# Swapping side chains on a minibinder against a phage DNA-binding protein

The target is a DNA-binding domain protein from unclassified Caudoviricetes.

Target sequence: MARSKLKDYPDAEYLARCFSYCDSDGSLTWKARPTSHFPDSRASKIWNTKYSGKLAGRTYKNKNGKCYKDVSISNSSYQQHRIVYILHNGTIEKEMQIDHINGDSTDNRIENLRLVDGFENHKNTRRHSNNTSGVTGVSWHSQAGKWNPRIQVDNKYISLGLFSDFSKAVKARKEAEVKYGFHNNHGSERPL

Starting binder sequence: DYYNLDDSEEYQRMREAVAAFDAGDDERAHELLKILREEFPDINEEIDFNYDLYTEALKARLA

Folding the sequences together gives this model.
Amino acid sequence: MARSKLKDYPDAEYLARCFSYCDSDGSLTWKARPTSHFPDSRASKIWNTKYSGKLAGRTYKNKNGKCYKDVSISNSSYQQHRIVYILHNGTIEKEMQIDHINGDSTDNRIENLRLVDGFENHKNTRRHSNNTSGVTGVSWHSQAGKWNPRIQVDNKYISLGLFSDFSKAVKARKEAEVKYGFHNNHGSERPL
Amino acid sequence: DYYNLDDSEEYQRMREAVAAFDAGDDERAHELLKILREEFPDINEEIDFNYDLYTEALKARLA
Repeated sequence: MARSKLKDYPDAEYLARCFSYCDSDGSLTWKARPTSHFPDSRASKIWNTKYSGKLAGRTYKNKNGKCYKDVSISNSSYQQHRIVYILHNGTIEKEMQIDHINGDSTDNRIENLRLVDGFENHKNTRRHSNNTSGVTGVSWHSQAGKWNPRIQVDNKYISLGLFSDFSKAVKARKEAEVKYGFHNNHGSERPL
Repeated sequence: DYYNLDDSEEYQRMREAVAAFDAGDDERAHELLKILREEFPDINEEIDFNYDLYTEALKARLA
């Protein structure tokens, strides 16, 4: 049976105006949203007064007993782990799924998410889905057998090296984000 | 794998209420959301938001 049409998700810019991501636990928190997300300023004020700064969404259990987190945007429901992936990677390739590495589908930390291709499962020769991390700009370099962090600056990708240790690759990427002006004043993280 | 939560009863009933409001039937929209909130006490943020918004719209018309 052909897979049901996957729901279109809001783009990364829209989602970035909705949510703050917490590195330590993968949670999403509502930001104050612009009036352009609502019919008028009265609607935006009602929403932002109640939900700005609040933990977003809820945990739900599917038919198989597995727990996921969802959130509602513009009268539609979305899976939080897909939102987290889009926030970090810009988009999800068509027909791809986002899987939880440790098997806990409520743990939406970006390092616990991976892009998988359900169609390619049966061939076991496709390396792409198992080589993609889920951390923005960190991918598996199959020929070198190492992780390759990269960052886009002025529409050019800059390689940040090849690392056997995934945590070191992620650290290099985060340091590059600071160095190249992805200044992030989210509370606890301070500039070098 | 990717289950479409929009087909759930609670989302379908929320969209029914939104459609009633868009058609100008504010009392029906408000009543539909009131019943939905009572039947599903762990309602999501957007259903609760729509209820508050329609409550304010209804109060403004009756004042």

Every structure and binding outcome here comes from computation, and nothing has been measured.

Step 1. Does M14L, in the binder's first helix, raise predicted binding? Result: It does, and the variant becomes the working design. Leucine rests against target N75 just as methionine did, while binder Y11 gains contact with N75 and binder D48 with target K50. The shorter, less flexible side chain may help its neighbors settle.

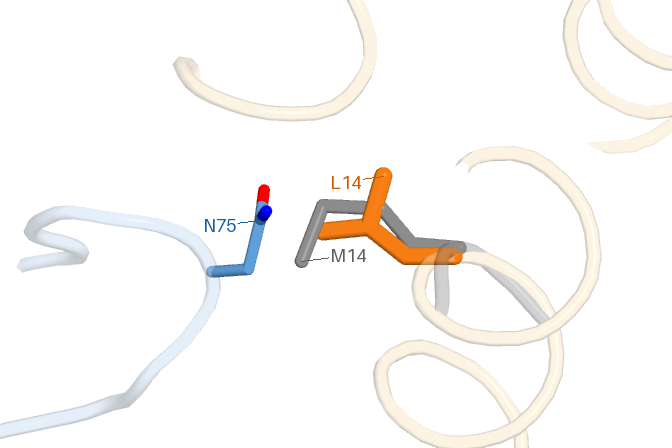
M14L beside target N75, with the old binder overlaid on the new pose; close-ups show old side chains in gray, new ones in orange and target residues in blue. Dashes in these pictures mark polar contacts in a single prediction; a bond that most other predictions lack is treated as absent in the text.

Step 2. Should we expect F49M, in the third helix, to boost binding? Result: No, expect a steep decline, so F49 stays. The phenylalanine sits against a hydrophobic patch made of target F38, A43, I46 and W47, and with methionine the binder cannot be placed reliably. Greasiness alone seems insufficient here, as the patch probably needs a broad, rigid ring.

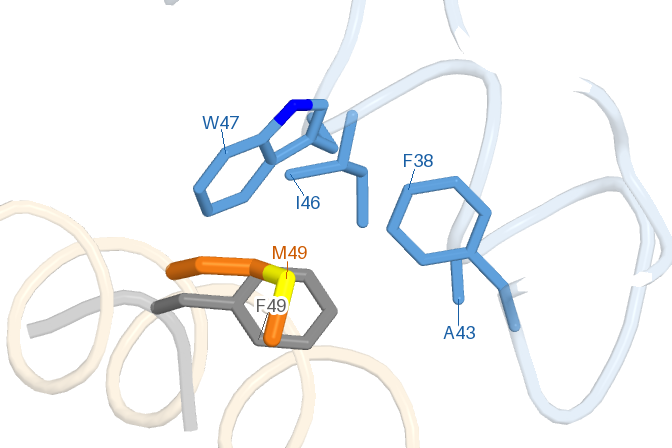
F49M with target F38, A43, I46 and W47.

Step 3. Does E46G, also in the third helix, improve predicted recognition of the target? Result: No, predicted recognition worsens sharply, and we keep E46. The glutamate lies along target S72, S74 and N75 and hydrogen-bonds to the S74 backbone. The glycine variant has no dependable binding arrangement, plausibly because it loses those side-chain contacts and loosens the helix as well.

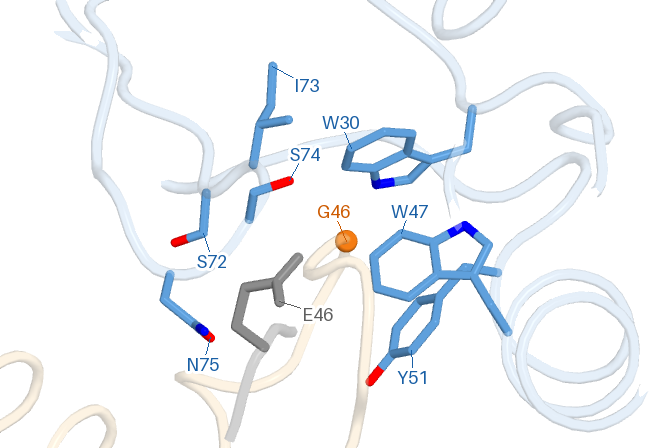
E46G overlaid on the earlier design's pose, near target W47, S72, S74 and N75.

Step 4. Is the L14F variant expected to bind the target less well than the working design? Result: Yes, weaker binding is predicted, so leucine remains. Phenylalanine still touches target N75, but the binder's opening loop shifts. Its D1 and Y2 pick up target Q79 and L6, respectively, while its Y3 loses target N62 and its L5 loses target Y60 and D70. The ring may be too bulky to fit without disturbing that loop.

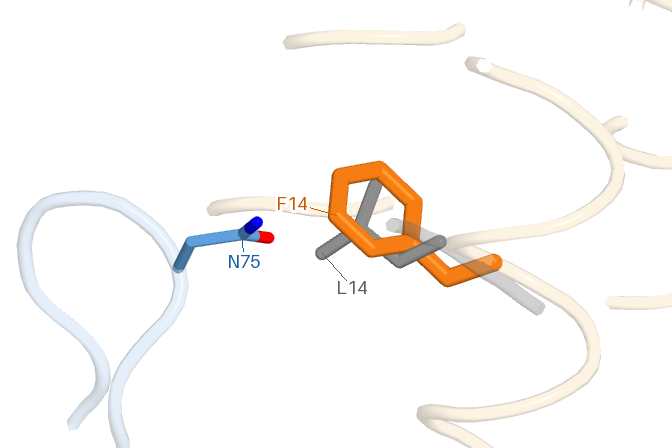
L14F next to target N75.

Step 5. Do D6H, E46H and L53D together raise predicted binding? Result: They don't; they lower it greatly, and all are dropped. In the working design, binder D6 touches target S76 and hydrogen-bonds to the S77 backbone, binder E46 bonds to the target's S74 backbone, and binder L53 covers target A43. The variant's placement is uncertain. Losing two hydrogen-bonding acids or putting a charge beside the hydrophobic patch could each hurt, but their effects cannot be separated.

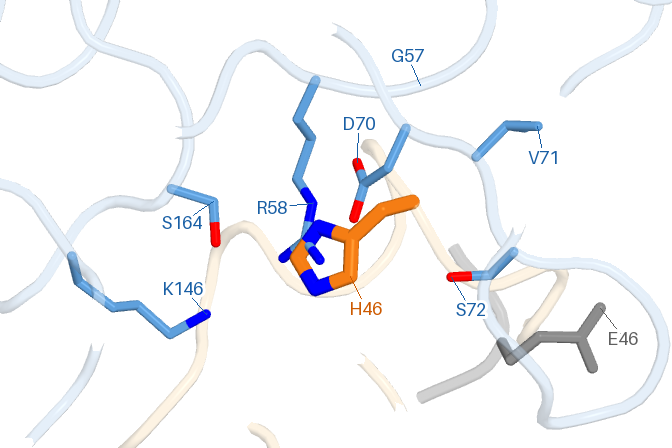
E46H overlaid on the earlier design's pose, with target R58, D70, V71 and S72 among the residues drawn.

Step 6. Should we expect a boost from combining E10D, Y11F and E45S? Result: No, expect a large decline, which leaves the working design unchanged. In the first helix, D10 keeps the salt bridge to target R58, while F11 keeps its packing but lacks the hydroxyl that bonded to target S72. In the third, S45 still touches target W47 and Y51 but loses glutamate's hydrogen bonds to target W30 and the G57 backbone. Binder Y3 also leaves target Y60. The missing hydrogen bonds are a likely cause, though no single swap can be blamed.

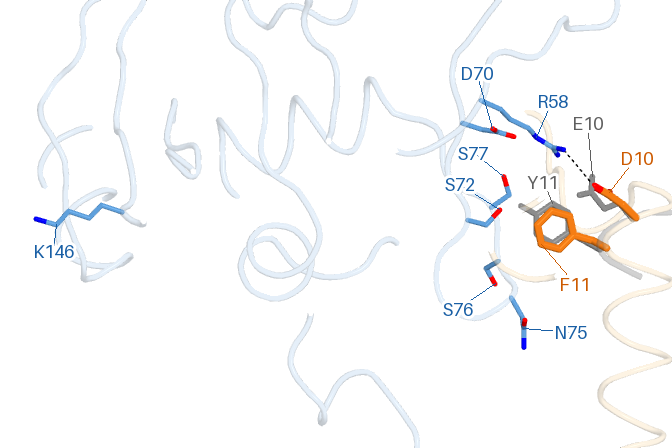
Y11F and E10D near target R58, S72, N75, S76 and S77.

Step 7. Does D48N, in the third helix, give better predicted recognition? Result: No, predicted recognition worsens, and D48 is retained. Aspartate forms a salt bridge with target K50 and a hydrogen bond with target Y51, whereas asparagine only grazes them. Binder R37 moves away from the like-charged K50, but that apparently does not compensate. Since the two side chains are similar in size, the negative charge seems to matter.

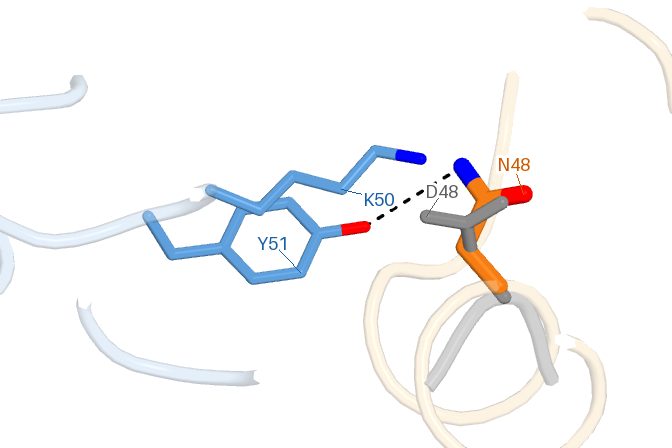
D48N beside target K50 and Y51, with the old binder overlaid on the new pose.

Step 8. Is the binder expected to bind less well with D42N, in the loop before the third helix? Result: No; better binding is predicted, and this becomes the working design. Aspartate hardly reaches target R58, while N42 hydrogen-bonds to it through the backbone. Binder N44 gains contact with target S72, and binder E45 a backbone bond to target Y51. Binder R37 moves clear of target K50, although binder D48 loosens from K50 and binder Y3 from target N62. Giving up an acid near an arginine sounds costly, but asparagine may favor a better-fitting loop shape.

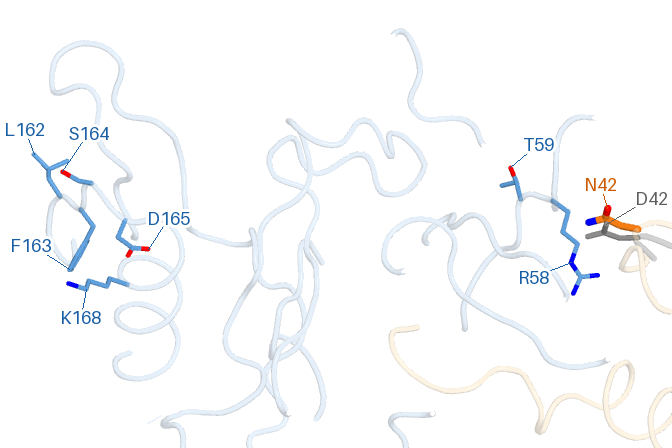
D42N with target R58 and T59 among the residues drawn.

Step 9. With N42 in place, does F49M raise predicted binding? Result: It doesn't; it lowers it drastically, and F49 stays. Once the ring is taken off target F38, A43, I46 and W47, the complex again has no trustworthy arrangement. The revised loop apparently cannot substitute for that anchor.

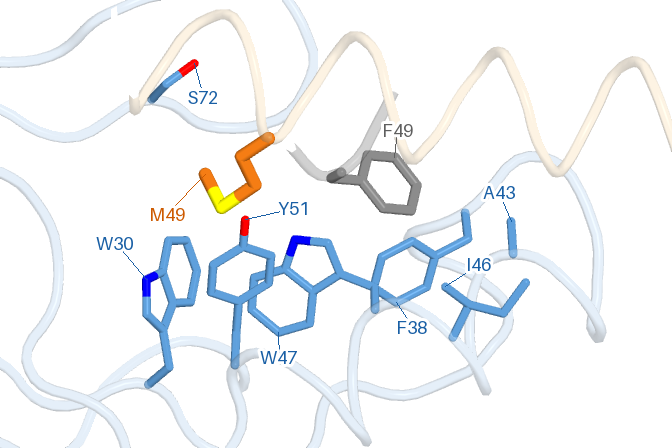
F49M amid target W30, F38, A43, I46, W47 and Y51.

Step 10. Should we expect Y3D, D48Q and A60E to boost binding as a set? Result: No, expect a severe decline, and the set is discarded. Beforehand, binder Y3 only brushes target Q79, binder D48 lightly touches target K50 and Y51, and A60, late in the third helix, has no steady partner. Afterward, the binder's position is unresolved. Such faint contacts explain little, though step 7 makes position 48 a suspect.

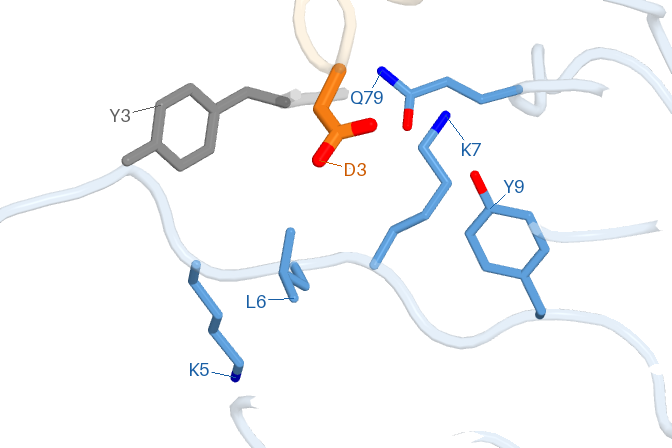
Y3D near target K5, L6, K7, Y9 and Q79.

Step 11. Do D6E, E10G and F49L improve predicted recognition? Result: No, predicted recognition is far worse, and none is kept. The swaps alter binder D6, which pairs with target K7, remove binder E10's salt bridge to target R58, and replace the ring on the hydrophobic patch. No reliable complex emerges. This fits a need for phenylalanine at 49, but a longer acid at 6 or a glycine within the first helix could also be responsible.

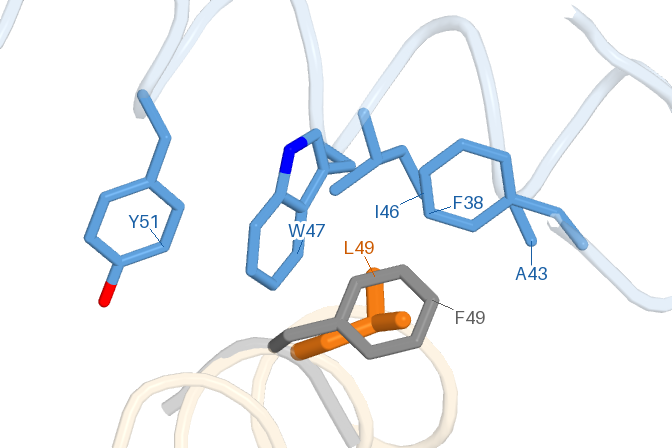
F49L with target F38, A43, I46, W47 and Y51.

Step 12. Is the binder expected to bind less well with S8T, just ahead of the first helix? Result: Yes, much weaker binding is predicted, so serine stays. Neither residue holds a steady contact with the target. Elsewhere, binder Y3 gains packing on target Q79 and binder E46 a hydrogen bond to the target's N75 backbone. The contacts do not explain the drop.

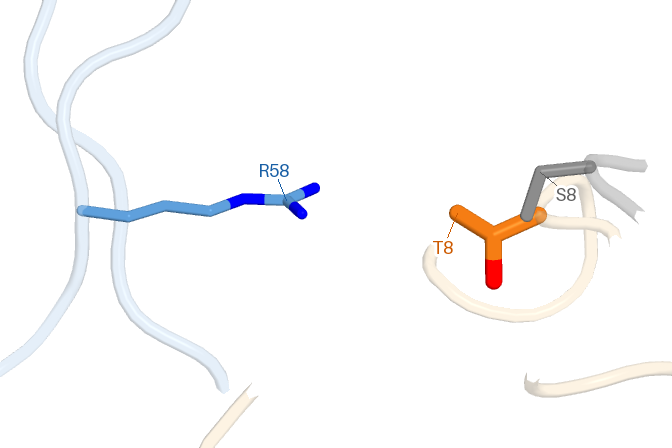
S8T near target R58, with the old binder overlaid on the new pose.

Step 13. Does Q12I, in the first helix, raise predicted binding? Result: It doesn't; predicted binding is about flat, and the working design keeps Q12. Neither glutamine nor isoleucine engages the target consistently, so the added hydrophobic surface presumably has nothing there to cover.

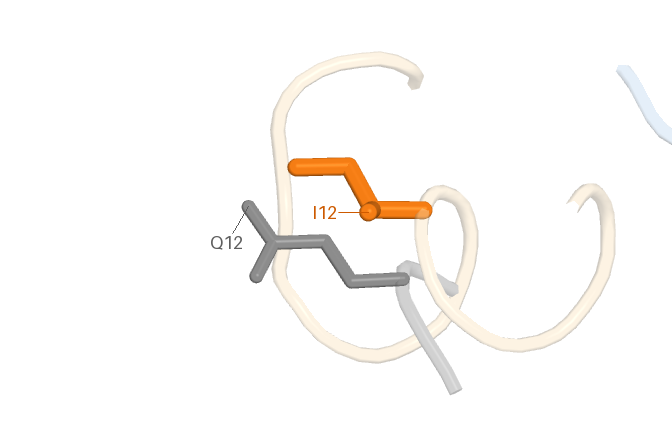
Q12I, with no target residue close enough to draw.

Step 14. Should we expect D48Q alone to boost binding? Result: No, expect a large decline, and aspartate stays. Although binder D48 only skims target K50 and Y51 in the working design, the glutamine variant cannot be positioned with confidence. This swap is therefore enough to account for step 10. Both neutral amides fare worse than aspartate, suggesting that a negative charge near K50 helps even without a steady salt bridge.

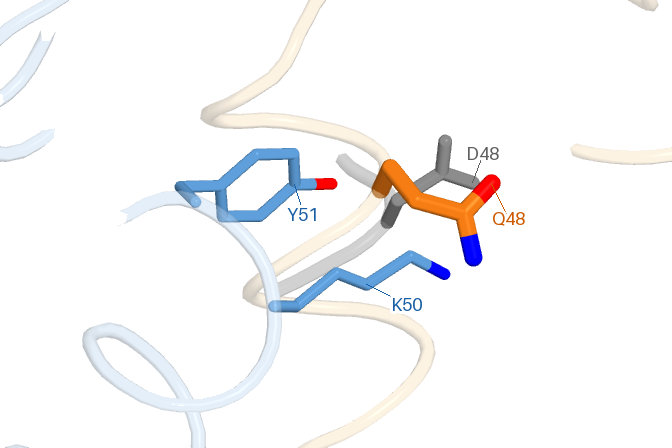
D48Q beside target K50 and Y51.

Step 15. Does N42Y give better predicted recognition? Result: No, predicted recognition worsens greatly, and N42 remains. Tyrosine loses the backbone hydrogen bond to target R58 and makes only glancing contact with it. Binder N44 also leaves target S72, although binder E46 gains a bond to the target's N75 backbone. With aspartate and tyrosine both trailing asparagine, this loop seems to prefer a small, neutral polar residue.

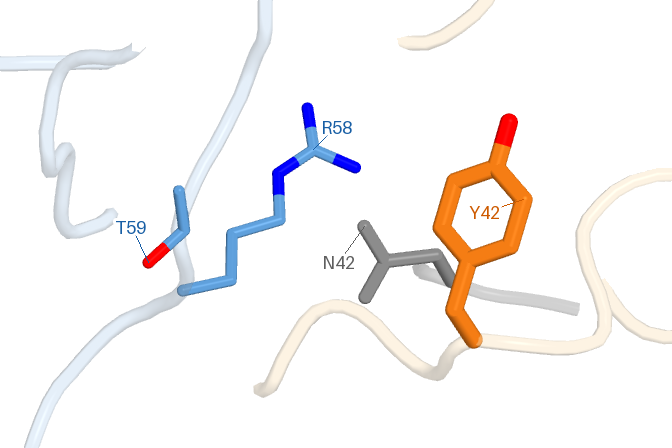
N42Y near target R58 and T59.

Step 16. Is a variant combining N4D, I43P and F49M expected to bind less well than the working design? Result: Yes, far weaker binding is predicted, and all three are set aside. The binder's loop residues N4 and I43 start out with little contact, the former near target K5 and K7 and the latter near target R58. The variant has no convincing placement. Because F49M does this by itself, we learn little about the loop swaps.

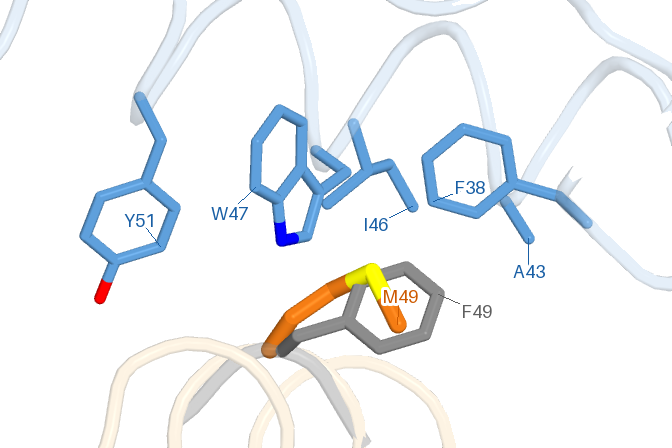
F49M against target F38, A43, I46, W47 and Y51.

Step 17. Do Y3D, I43P and A60E together raise predicted binding? Result: They do, and all three enter the working design. Binder E60 forms a salt bridge with target R42, where alanine had no steady contact. Binder position 3 trades a light touch on target Q79 for one on N62, and P43 skims target R58 as isoleucine did. Binder E45 adds a bond to the target's S72 backbone, and binder D48 packs against target K50 again. The new charge pair and a stiffer loop may both help, but no swap is tested alone.

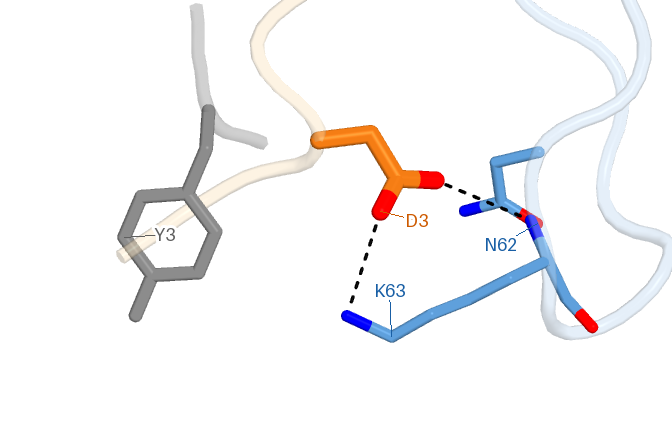
Y3D near target N62 and K63, with the old binder overlaid on the new pose.

Step 18. Should we expect Y11Q to boost binding? Result: No, expect a decline, so tyrosine stays. Glutamine keeps the hydrogen bond to target S72 and adds others to target S77 and the N75 backbone. Yet it packs only against S76, where tyrosine covered N75, S76 and S77. Binder L5, D6 and E45 also lose contacts with target D70, S76 and S72, respectively. Extra hydrogen bonds apparently cannot replace the ring's broad packing.

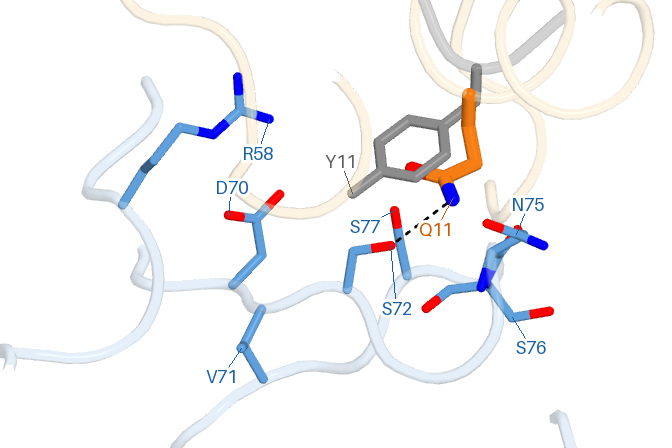
Y11Q among target R58, S72, N75, S76 and S77.

The best design overall comes from step 17 and carries Y3D, M14L, D42N, I43P and A60E. It is predicted to bind far better than the starting binder, with a confidently modelled interface.

Final binder sequence: DYDNLDDSEEYQRLREAVAAFDAGDDERAHELLKILREEFPNPNEEIDFNYDLYTEALKERLA

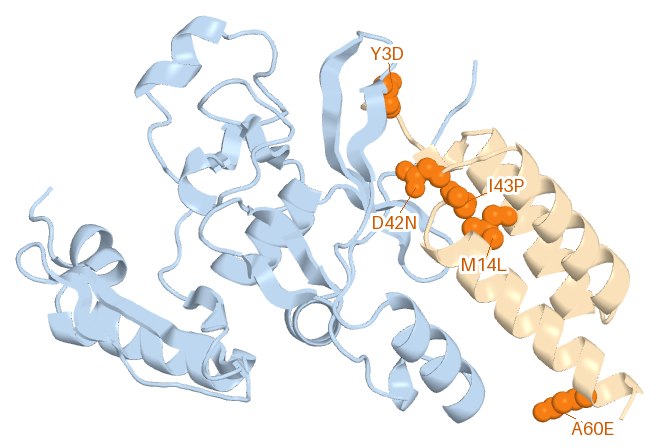
The whole final complex, with the target in pale blue, the binder in pale orange and side chains that differ from the start as orange spheres.

What does this target want? The predictions favor phenylalanine at binder position 49, set against target F38, A43, I46 and W47 and backed by binder L53 and E56. Nearby, they favor glutamates that reach hydrogen-bond partners: binder E45 to target W30 and the G57 and S72 backbones, and binder E46 to the target's S74 backbone. The case for E45 rests on its contacts and a combined swap.

Along target N75 to S77, the predictions favor tyrosine at binder position 11, offering both a ring and a hydroxyl, with a compact leucine at 14. Beside target R58, they favor asparagine at binder position 42. Acids line the rest of the modelled interface, with binder D6 facing target K7, E10 facing R58, D48 and D52 facing K50, and E60 facing R42. Of these, only D48 is supported by single swaps.

The predictions argue against removing the ring at binder position 49 or 11, putting glycine at 46, neutralizing 48, and adding aromatic bulk at 14 or 42. They also favor leaving binder S8 alone, even though it makes no steady contact with the target.